Target, the urease accessory protein UreE from Ruminiclostridium: MLIDSIICSKPEKIDLTGFDMDYVEVEWYEVSKKILHKTSKKGREVGIKLNIDRALRHGDILHLEGNSAVIVEIPECECIALEPQTLAAMGKACYEIGNRHSPLFYQEERLLMPYDPPLLEALKKCGFVAYKCSARLIRPLGGGTGGHSHGHEHTHETVSKHQHHIHEQGQSYELSNSTR

Starting minibinder, 63 residues: MKLSNLSREEFVQLMKAAALAFFDEEAKEAKKNGKKPKHSKKEMLKAFEEYAKKFEEYFKENQ

A model of the two together, with the target as the first chain:
Amino acid sequence: MLIDSIICSKPEKIDLTGFDMDYVEVEWYEVSKKILHKTSKKGREVGIKLNIDRALRHGDILHLEGNSAVIVEIPECECIALEPQTLAAMGKACYEIGNRHSPLFYQEERLLMPYDPPLLEALKKCGFVAYKCSARLIRPLGGGTGGHSHGHEHTHETVSKHQHHIHEQGQSYELSNSTR
Amino acid sequence: MKLSNLSREEFVQLMKAAALAFFDEEAKEAKKNGKKPKHSKKEMLKAFEEYAKKFEEYFKENQ
């Protein structure tokens, strides 16, 4: 089937009781792609070609026909989690992670990132209490709608290397601050 | 920490204060070791302000 629009982005707002539910798995790094070819969990071939300016979201309803629904599911994946205890620690964490160009998510009061062993070790060396977990990466922090997370997952080690290098490069500027 | 409990103005002010405190700590440690700070104050303040805006947008979109 070909999908060119999203019926509803808030499935909890639509009564799907008794519907035959089918799921299309979309990886967190695929949600901004313009064209996707997927096989649903029930074996249906699904082409997704959206002309919207936002990323797919976990729970997006792609298709309703009779009592049948096709829904986006972002699967769980291996993640790094941080739980900064102060606003200063939160700011420091976001700065350090951002310098490493890791995709960043905020869910259930945790900063989440795609799992990358070098990144986990780098964050521990910075003094963060970082740990491995399993989660769905569904609520990005920043990056705008429609595309900023494209391609990051396919280059885990590259992202880690870029983050590491940028962190080392960011230490040498003359300080000025309009808020002081 | 539960960021959604802060008013918009409180959050922005706390993020700015955190950036300044973070920079001051980094500068003191660098000075003790005879080194330059690892991060510029301007870059850190800009980054913290950008993340404050990202959190504001996040909470608006994820109500």
């Amino acid at each position: 089937m070909l999908i060119d629009s999203i019926i509803c982005s808030k499935p909890e707002k639509i009564d799907l009781t008794g519907f035959d539910m089918d799921y299309v798995e979309v990886e967190w790094y695929e949600v901004s792609k313009k064209i996707l070819h997927k096989t649903s969990k029930k074996g249906r071939e699904v082409g997704i070609k959206l002309n919207i300016d936002r990323a797919l979201r976990h729970g997006d309803i792609l298709h309703l026909e009779g009592n049948s629904a096709v829904i986006v599911e972002i699967p769980e994946c291996e993640c790094i989690a941080l739980e900064p205890q102060t606003l200063a620690a939160m700011g420091k964490a976001c700065y350090e992670i951002g310098n490493r160009h890791s995709p960043l998510f905020y869910q259930e009061e945790r900063l989440l990132m795609p799992y990358d062993p070098p990144l986990l070790e780098a964050l521990k060396k910075c003094g963060f209490v970082a740990y491995k977990c399993s989660a769905r990466l569904i609520r990005p922090l920043g990056g705008g709608t429609g595309g900023h997370s494209h391609g990051h997952e396919h280059t885990h080690e590259t992202v880690s290397k870029h983050q590491h290098h940028i962190h080392e490069q960011g230490q040498s500027y003359e300080l000025s601050n309009s808020t002081r | 920490m539960k960021l959604s409990n802060l008013s918009r103005e409180e959050f922005v002010q706390l993020m700015k204060a955190a950036a300044l405190a973070f920079f001051d700590e980094e500068a003191k440690e660098a000075k003790k070791n005879g080194k330059k700070p690892k991060h510029s104050k301007k870059e850190m303040l800009k980054a913290f302000e950008e993340y404050a805006k990202k959190f504001e947008e996040y909470f608006k979109e994820n109500q």

The site centred on a target helix bearing Leu87, Ala88, Met90, Gly91, Lys92, Cys94 and Tyr95, flanked by Tyr106 on a strand and a loop carrying Arg139 to Gly142. The binder covered it with two helices and adjoining loops. Residues numbered up to 63 here are the binder's, and higher numbers the target's. Every structure and binding effect described was computed, not measured.

With phenylalanine in place of Leu3, arginine of Leu14, glutamine of Glu26 and histidine of Tyr58, the starting design became a far stronger predicted binder. The pose shifted, and loop residue Phe3 kept Met90 while exchanging Tyr106 for Thr86 and Leu87. Arg14 and His58 retained their predecessors' contacts, and Gln26 had no steady partner. Elsewhere, Leu6 reached Leu87 and Glu25 formed a salt bridge with Lys92. The ring at position 3 may have seated the binder better, though no substitution was isolated. All four were carried forward.

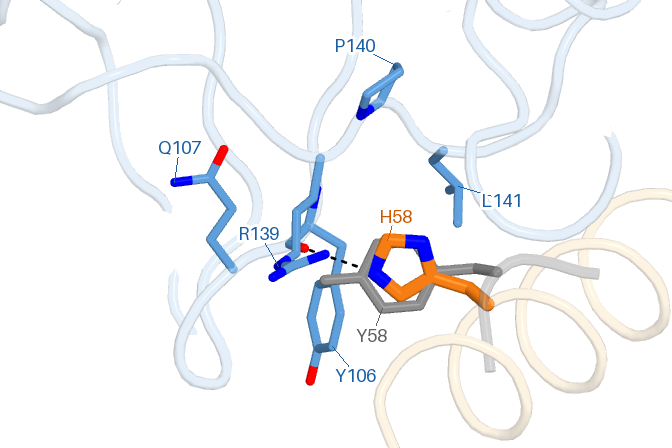
Histidine (orange) in place of Tyr58 (gray), with target residues including Tyr106, Arg139 and Leu141 in blue. In every panel, a dashed line is a polar contact in that particular model; the discussion ignores those that don't recur across predictions.

Against the best design so far, leucine in place of Phe48 and histidine in place of Tyr51 were predicted to give a far poorer binder. No reliable pose emerged. These second-helix rings had covered Gly91, Cys94, Tyr95 and Leu141, a largely nonpolar surface that a smaller leucine and a more polar histidine probably matched less well.

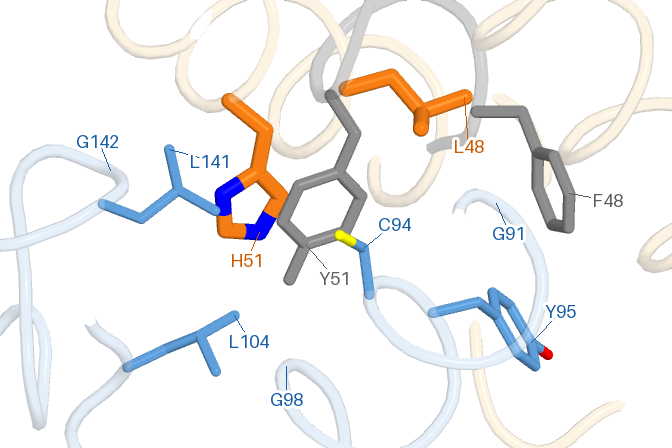
Histidine for Tyr51 and leucine for Phe48, with target Gly91, Cys94, Tyr95 and Leu141.

The model suggested that isoleucine in place of Phe3, lysine of Ala47, arginine of Lys54 and proline of Glu61 left affinity lower than before. Ile3 only grazed Met90 and Tyr106, and the binder's last helical turns lost packing against Tyr106, Arg139 and Leu141, perhaps disturbed by proline. New contacts from Met1 and Arg54, including the latter's backbone hydrogen bond with Gly142, did not compensate.

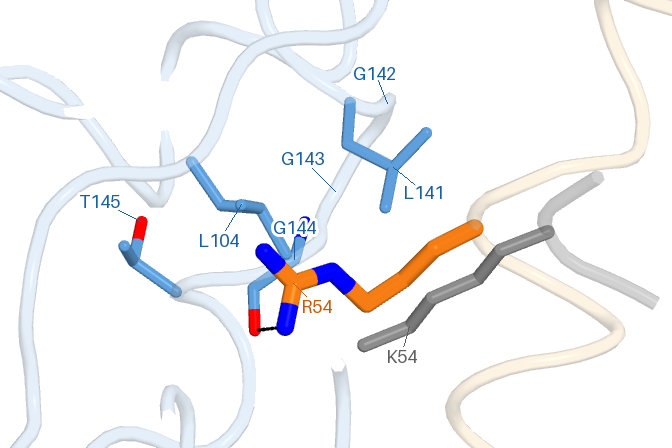
Arginine for Lys54, with target Leu141, Gly142 and Gly144.

With aspartate in place of Leu6 and tyrosine in place of Phe55, predicted binding ended up far weaker. The binder could not be placed with confidence. Leu6 had rested on Leu87, and Phe55 among Met90, Cys94, Tyr106 and Leu141. Both substitutions brought polar groups to hydrophobic contacts, where shedding water would presumably be costly.

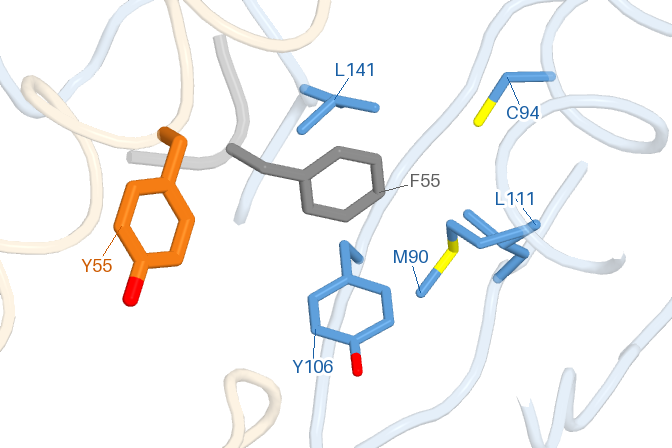
Tyrosine for Phe55, overlaid on the earlier pose, with target Met90, Cys94, Tyr106 and Leu141.

Isoleucine in place of Ala18, with methionine in place of Gln26, was predicted to leave a much poorer binder than the best so far. Its position on the target was uncertain. Gln26 had made no lasting contact, whereas Ala18 in the first helix sat against Ala88. Two facing alanines leave little room, so crowding by isoleucine seemed the likelier cause.

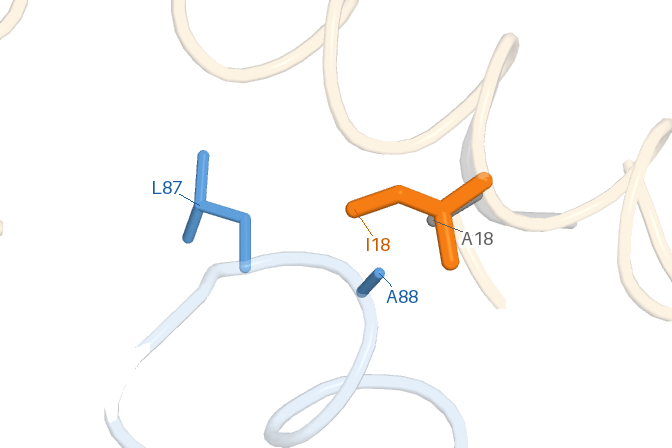
Isoleucine for Ala18, overlaid on the earlier pose, with target Leu87 and Ala88.

In the model, methionine in place of Phe11 and alanine in place of Glu61 left affinity far lower, with no dependable structure of the complex. Glu61 had lacked a steady partner, while Phe11 lay on Leu87. A flexible methionine may have been a poor substitute for that rigid ring.

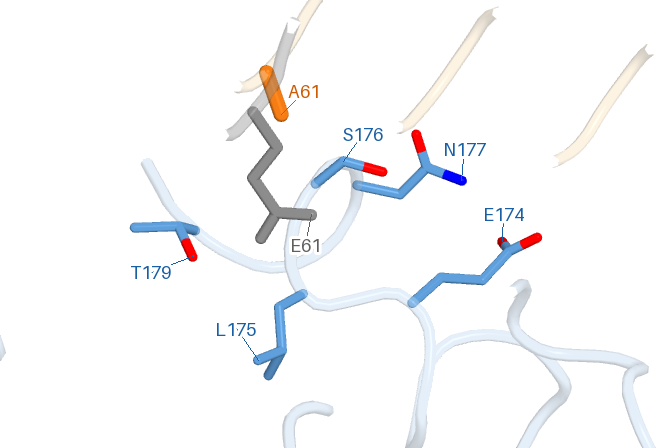
Alanine for Glu61, overlaid on the earlier pose, with target Glu174, Leu175 and Ser176.

Given leucine in place of Phe3 and tryptophan in place of Glu57, the binder came out far weaker in the prediction and found no settled pose. Glu57 had not engaged the target steadily. Losing the ring over Thr86, Leu87 and Met90 was thus a plausible cause, although harm from the bulky tryptophan could not be excluded.

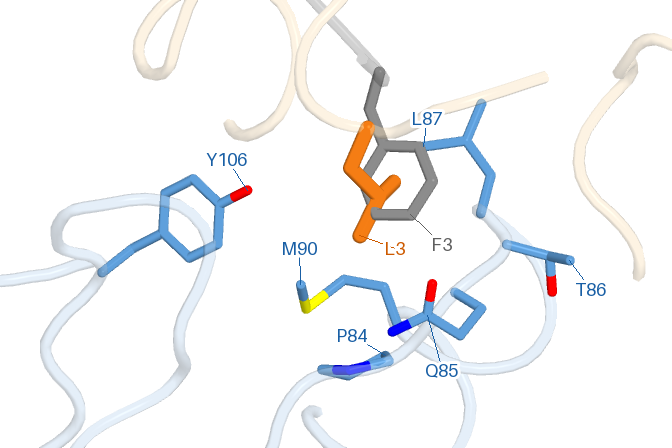
Leucine for Phe3, with target Thr86, Leu87 and Met90.

Relative to the best design so far, tyrosine in place of Phe11 and glutamine in place of Phe55 were expected to make a far poorer binder. The new contacts could not be established. One phenylalanine had covered Leu87 and the other the patch around Met90 and Leu141, so added polarity probably suited these surfaces badly.

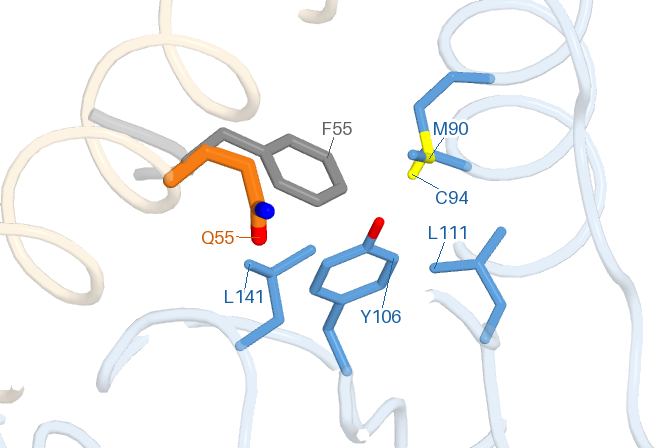
Glutamine for Phe55, overlaid on the earlier pose, with target Met90, Cys94, Tyr106 and Leu141.

The model indicated that leucine in place of Arg14 and methionine in place of Phe59 lowered affinity greatly, leaving the pose undefined. Arg14 had lain against Leu87, as leucine did originally, and Phe59 against Tyr106. Loss of that aromatic pairing may have mattered, but the two effects could not be separated.

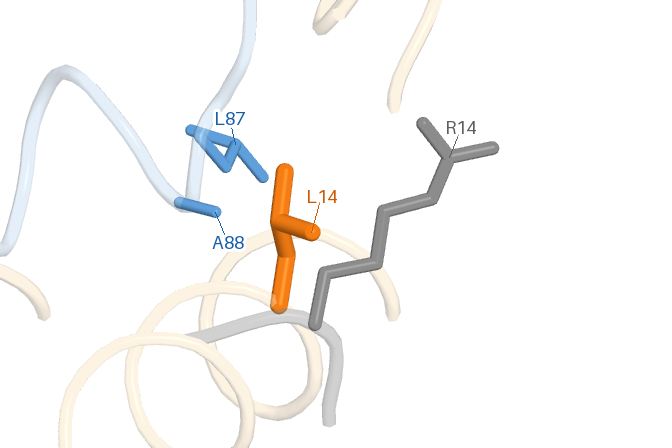
Leucine for Arg14, overlaid on the earlier pose, with target Leu87 and Ala88.

With tyrosine in place of Phe3, valine of Lys54, isoleucine of His58 and leucine of Glu61, the design ended up a far weaker predicted binder. No trustworthy arrangement was found. The hydroxyl may have fitted poorly beside Leu87 and Met90, while beta-branched residues at 54 and 58 could have unsettled the helix along Leu141.

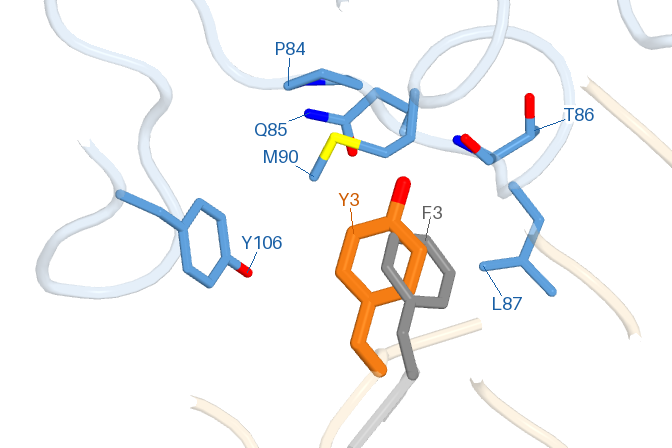
Tyrosine for Phe3, with target Thr86, Leu87 and Met90.

Against the best design so far, isoleucine in place of Ala47 and glycine in place of Glu50 were predicted to give a far better binder. Ile47 met Tyr95 as alanine had, the pose shifted, and Phe48 left that tyrosine. Position 50 made no steady contact before or after. Isoleucine probably covered the ring more fully, though removing the glutamate may also have helped. Both substitutions were kept.

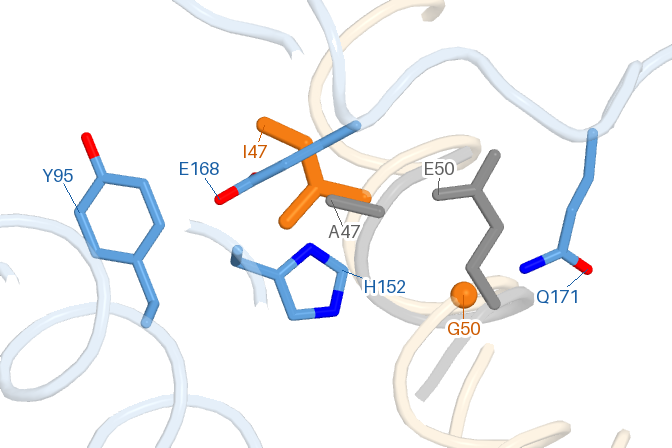
Isoleucine for Ala47 and glycine for Glu50, the old binder overlaid on the new pose, with target Tyr95, His152, Glu168 and Gln171.

The model suggested that leucine in place of both Lys2 and Arg14 left affinity lower than before. Position 2 moved from Glu109 to Gln85, Thr86, Leu87 and Met90, while Leu14 stayed on Leu87. In the shifted pose, Phe3 traded Thr86 for Tyr106, and His58 lost the hydrogen bonds it had by then formed with Arg139. Leu2 appeared to compete for the surface Phe3 had occupied.

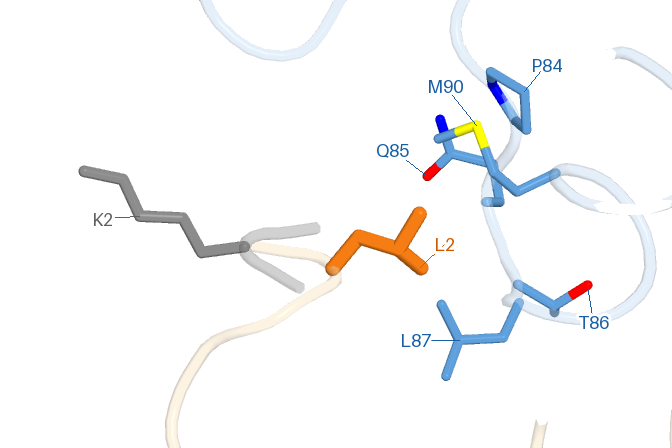
Leucine for Lys2, the old binder overlaid on the new pose, with target Gln85, Thr86, Leu87 and Met90.

With arginine in place of Lys38, glutamate of Leu45, leucine of Phe55 and glycine of Glu61, computed binding became far weaker. The pose moved, and Leu55 held Met90 and Leu141 but missed Cys94 and Tyr106. A hydrogen bond from Lys38 to Asn99 and a salt bridge from Glu61 to Arg139, both present in the best design so far, dwindled to glancing contacts. Glu45 had no steady partner. The losses apparently outweighed the return of Phe48 to Tyr95.

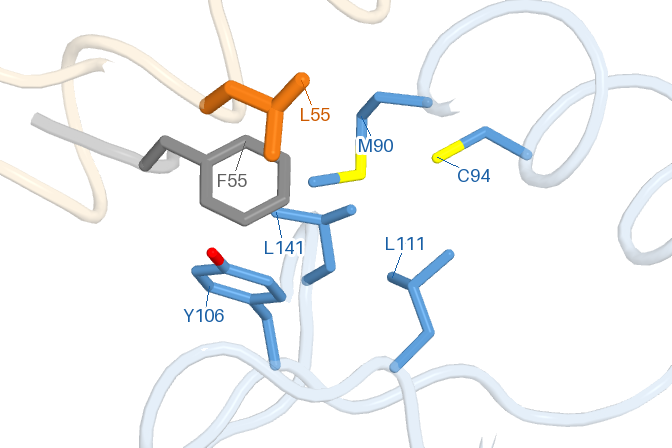
Leucine for Phe55, with target Met90, Cys94, Tyr106 and Leu141.

Phenylalanine in place of Tyr51, with valine in place of Glu56, was predicted to make a better binder than the best so far. The ring gave up its hydrogen bond to the Cys94 backbone but, as the pose adjusted, kept Cys94 and Tyr95 and added Gly91 and Leu175. Neither residue at 56 engaged the target steadily, suggesting that broader nonpolar packing repaid the lost bond. Both substitutions were carried forward.

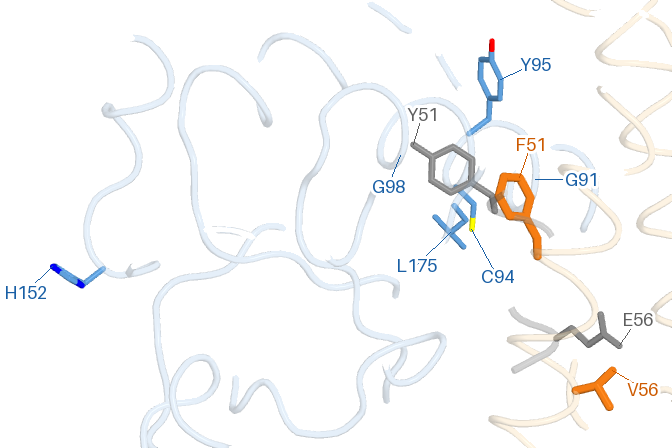
Phenylalanine for Tyr51 and valine for Glu56, with target Gly91, Cys94, Tyr95 and Leu175.

According to the model, valine in place of Met15, serine of Ala18, phenylalanine of His39 and isoleucine of Lys54 left affinity far lower. The complex had no clear geometry. The original residues had touched Leu87, Ala88, Tyr95 and the Leu141 loop, respectively. Phenylalanine could not reproduce the hydrogen bond from His39 to Tyr95, but any of the four changes might have contributed.

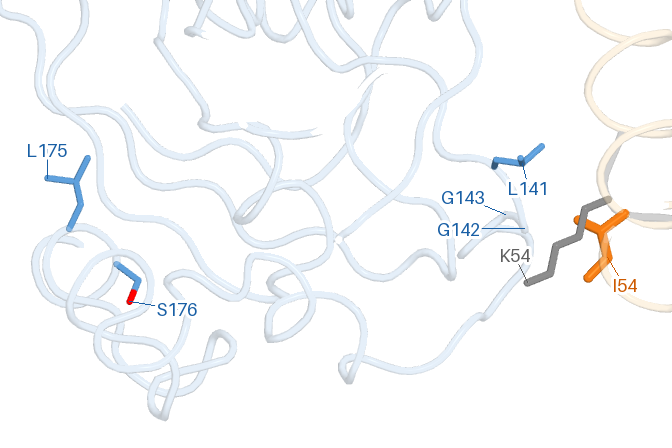
Isoleucine for Lys54, with target Leu141, Gly142 and Leu175.

With methionine in place of Lys54 and leucine in place of His58, the design was predicted to bind much like the best so far. Met54 added Glu174 to its contacts. Leu58 lacked histidine's side-chain hydrogen bonds to Arg139 and the Tyr106 backbone, yet still nestled against both residues and Leu141. Either those bonds contributed little or the new packing offset them. Neither substitution was kept.

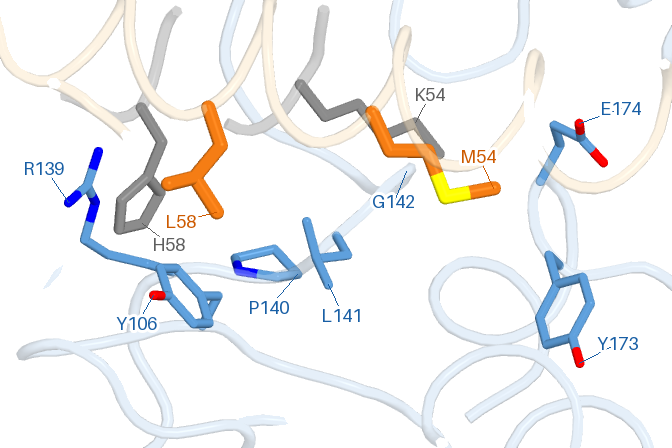
Leucine for His58 and methionine for Lys54, with target Tyr106, Arg139, Leu141 and Glu174.

Against the best design so far, glutamate in place of His58 and tyrosine in place of Phe59 were predicted to leave a far poorer binder. Tyr59 stayed on Tyr106, but Glu58 merely brushed Arg139 and Pro140. Asn62 lost its hydrogen bond to Arg139, and Phe51 lost Leu175. Despite the neighbouring positive charge, position 58 seemed to need packing more than a carboxylate.

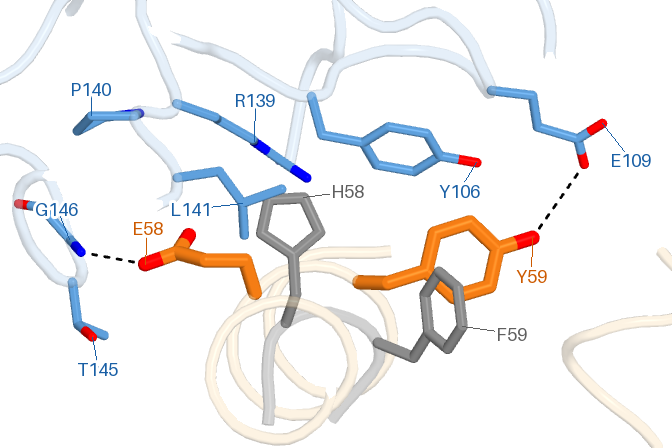
Glutamate for His58 and tyrosine for Phe59, with target Tyr106, Arg139, Pro140 and Leu141.

The model suggested that methionine in place of Lys2, tyrosine of Phe3, valine of Ile47 and asparagine of Phe51 left affinity much lower. No convincing pose remained. Valine and asparagine offered less nonpolar surface around Tyr95, and a hydroxyl again appeared on the ring that had faced Leu87 and Met90, all plausible liabilities.

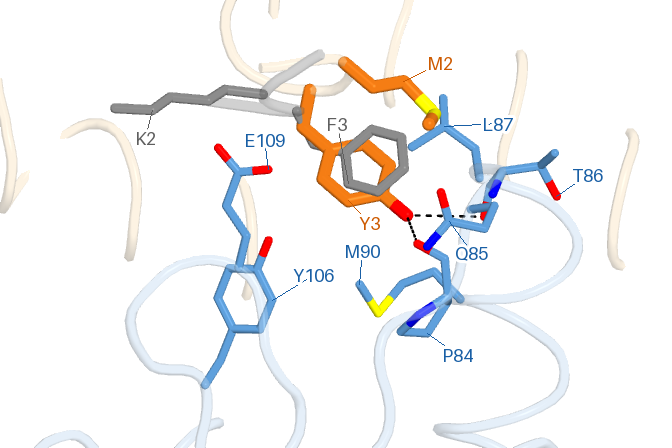
Tyrosine for Phe3 and methionine for Lys2, with target Thr86, Leu87, Met90 and Glu109.

The best design overall was the one that introduced Phe51 and Val56, having inherited Phe3, Arg14, Gln26, Ile47, Gly50 and His58. Its interface was modelled with confidence, and it was predicted to bind far better than the start.

Final sequence: MKFSNLSREEFVQRMKAAALAFFDEQAKEAKKNGKKPKHSKKEMLKIFEGFAKKFVEHFKENQ

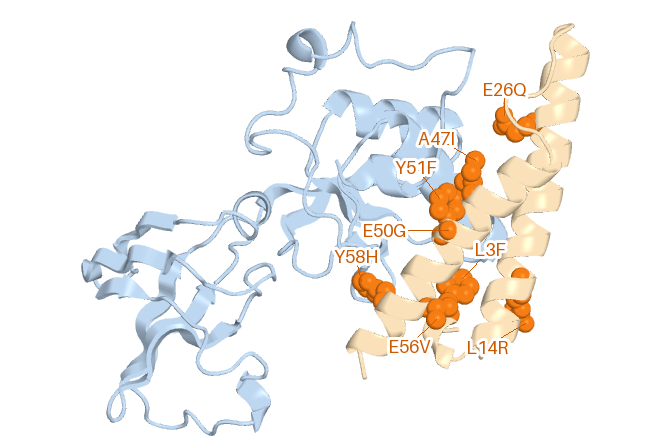
The final complex, with the target pale blue, the binder pale orange and side chains that differ from the start as orange spheres.

The predictions favored a continuous hydrophobic face along the target helix. Phe3, Phe11 and Met15 gathered around Leu87, joined by Arg14, and a small Ala18 faced Ala88. Phe48 and Phe51 covered Gly91, while Phe22, Met44, Ile47 and Phe51 surrounded Tyr95. Phe55 spanned Met90, Cys94, Tyr106 and Leu141, with Phe59 also on Tyr106. Position 58 called for a side chain able to pack among Tyr106, Arg139 and Leu141, as histidine and leucine did. Polar contacts bordered this face, from Glu25 to Lys92, His39 to Tyr95, and Glu61 and Asn62 to Arg139.

Because substitutions always came in groups, each preference remained an inference. Taken together, the predictions argued against replacing phenylalanine at 3, 11, 55 or 59, even with tyrosine, and against enlarging Ala18, putting histidine or asparagine at 51, or placing a negative charge at 6 or 58.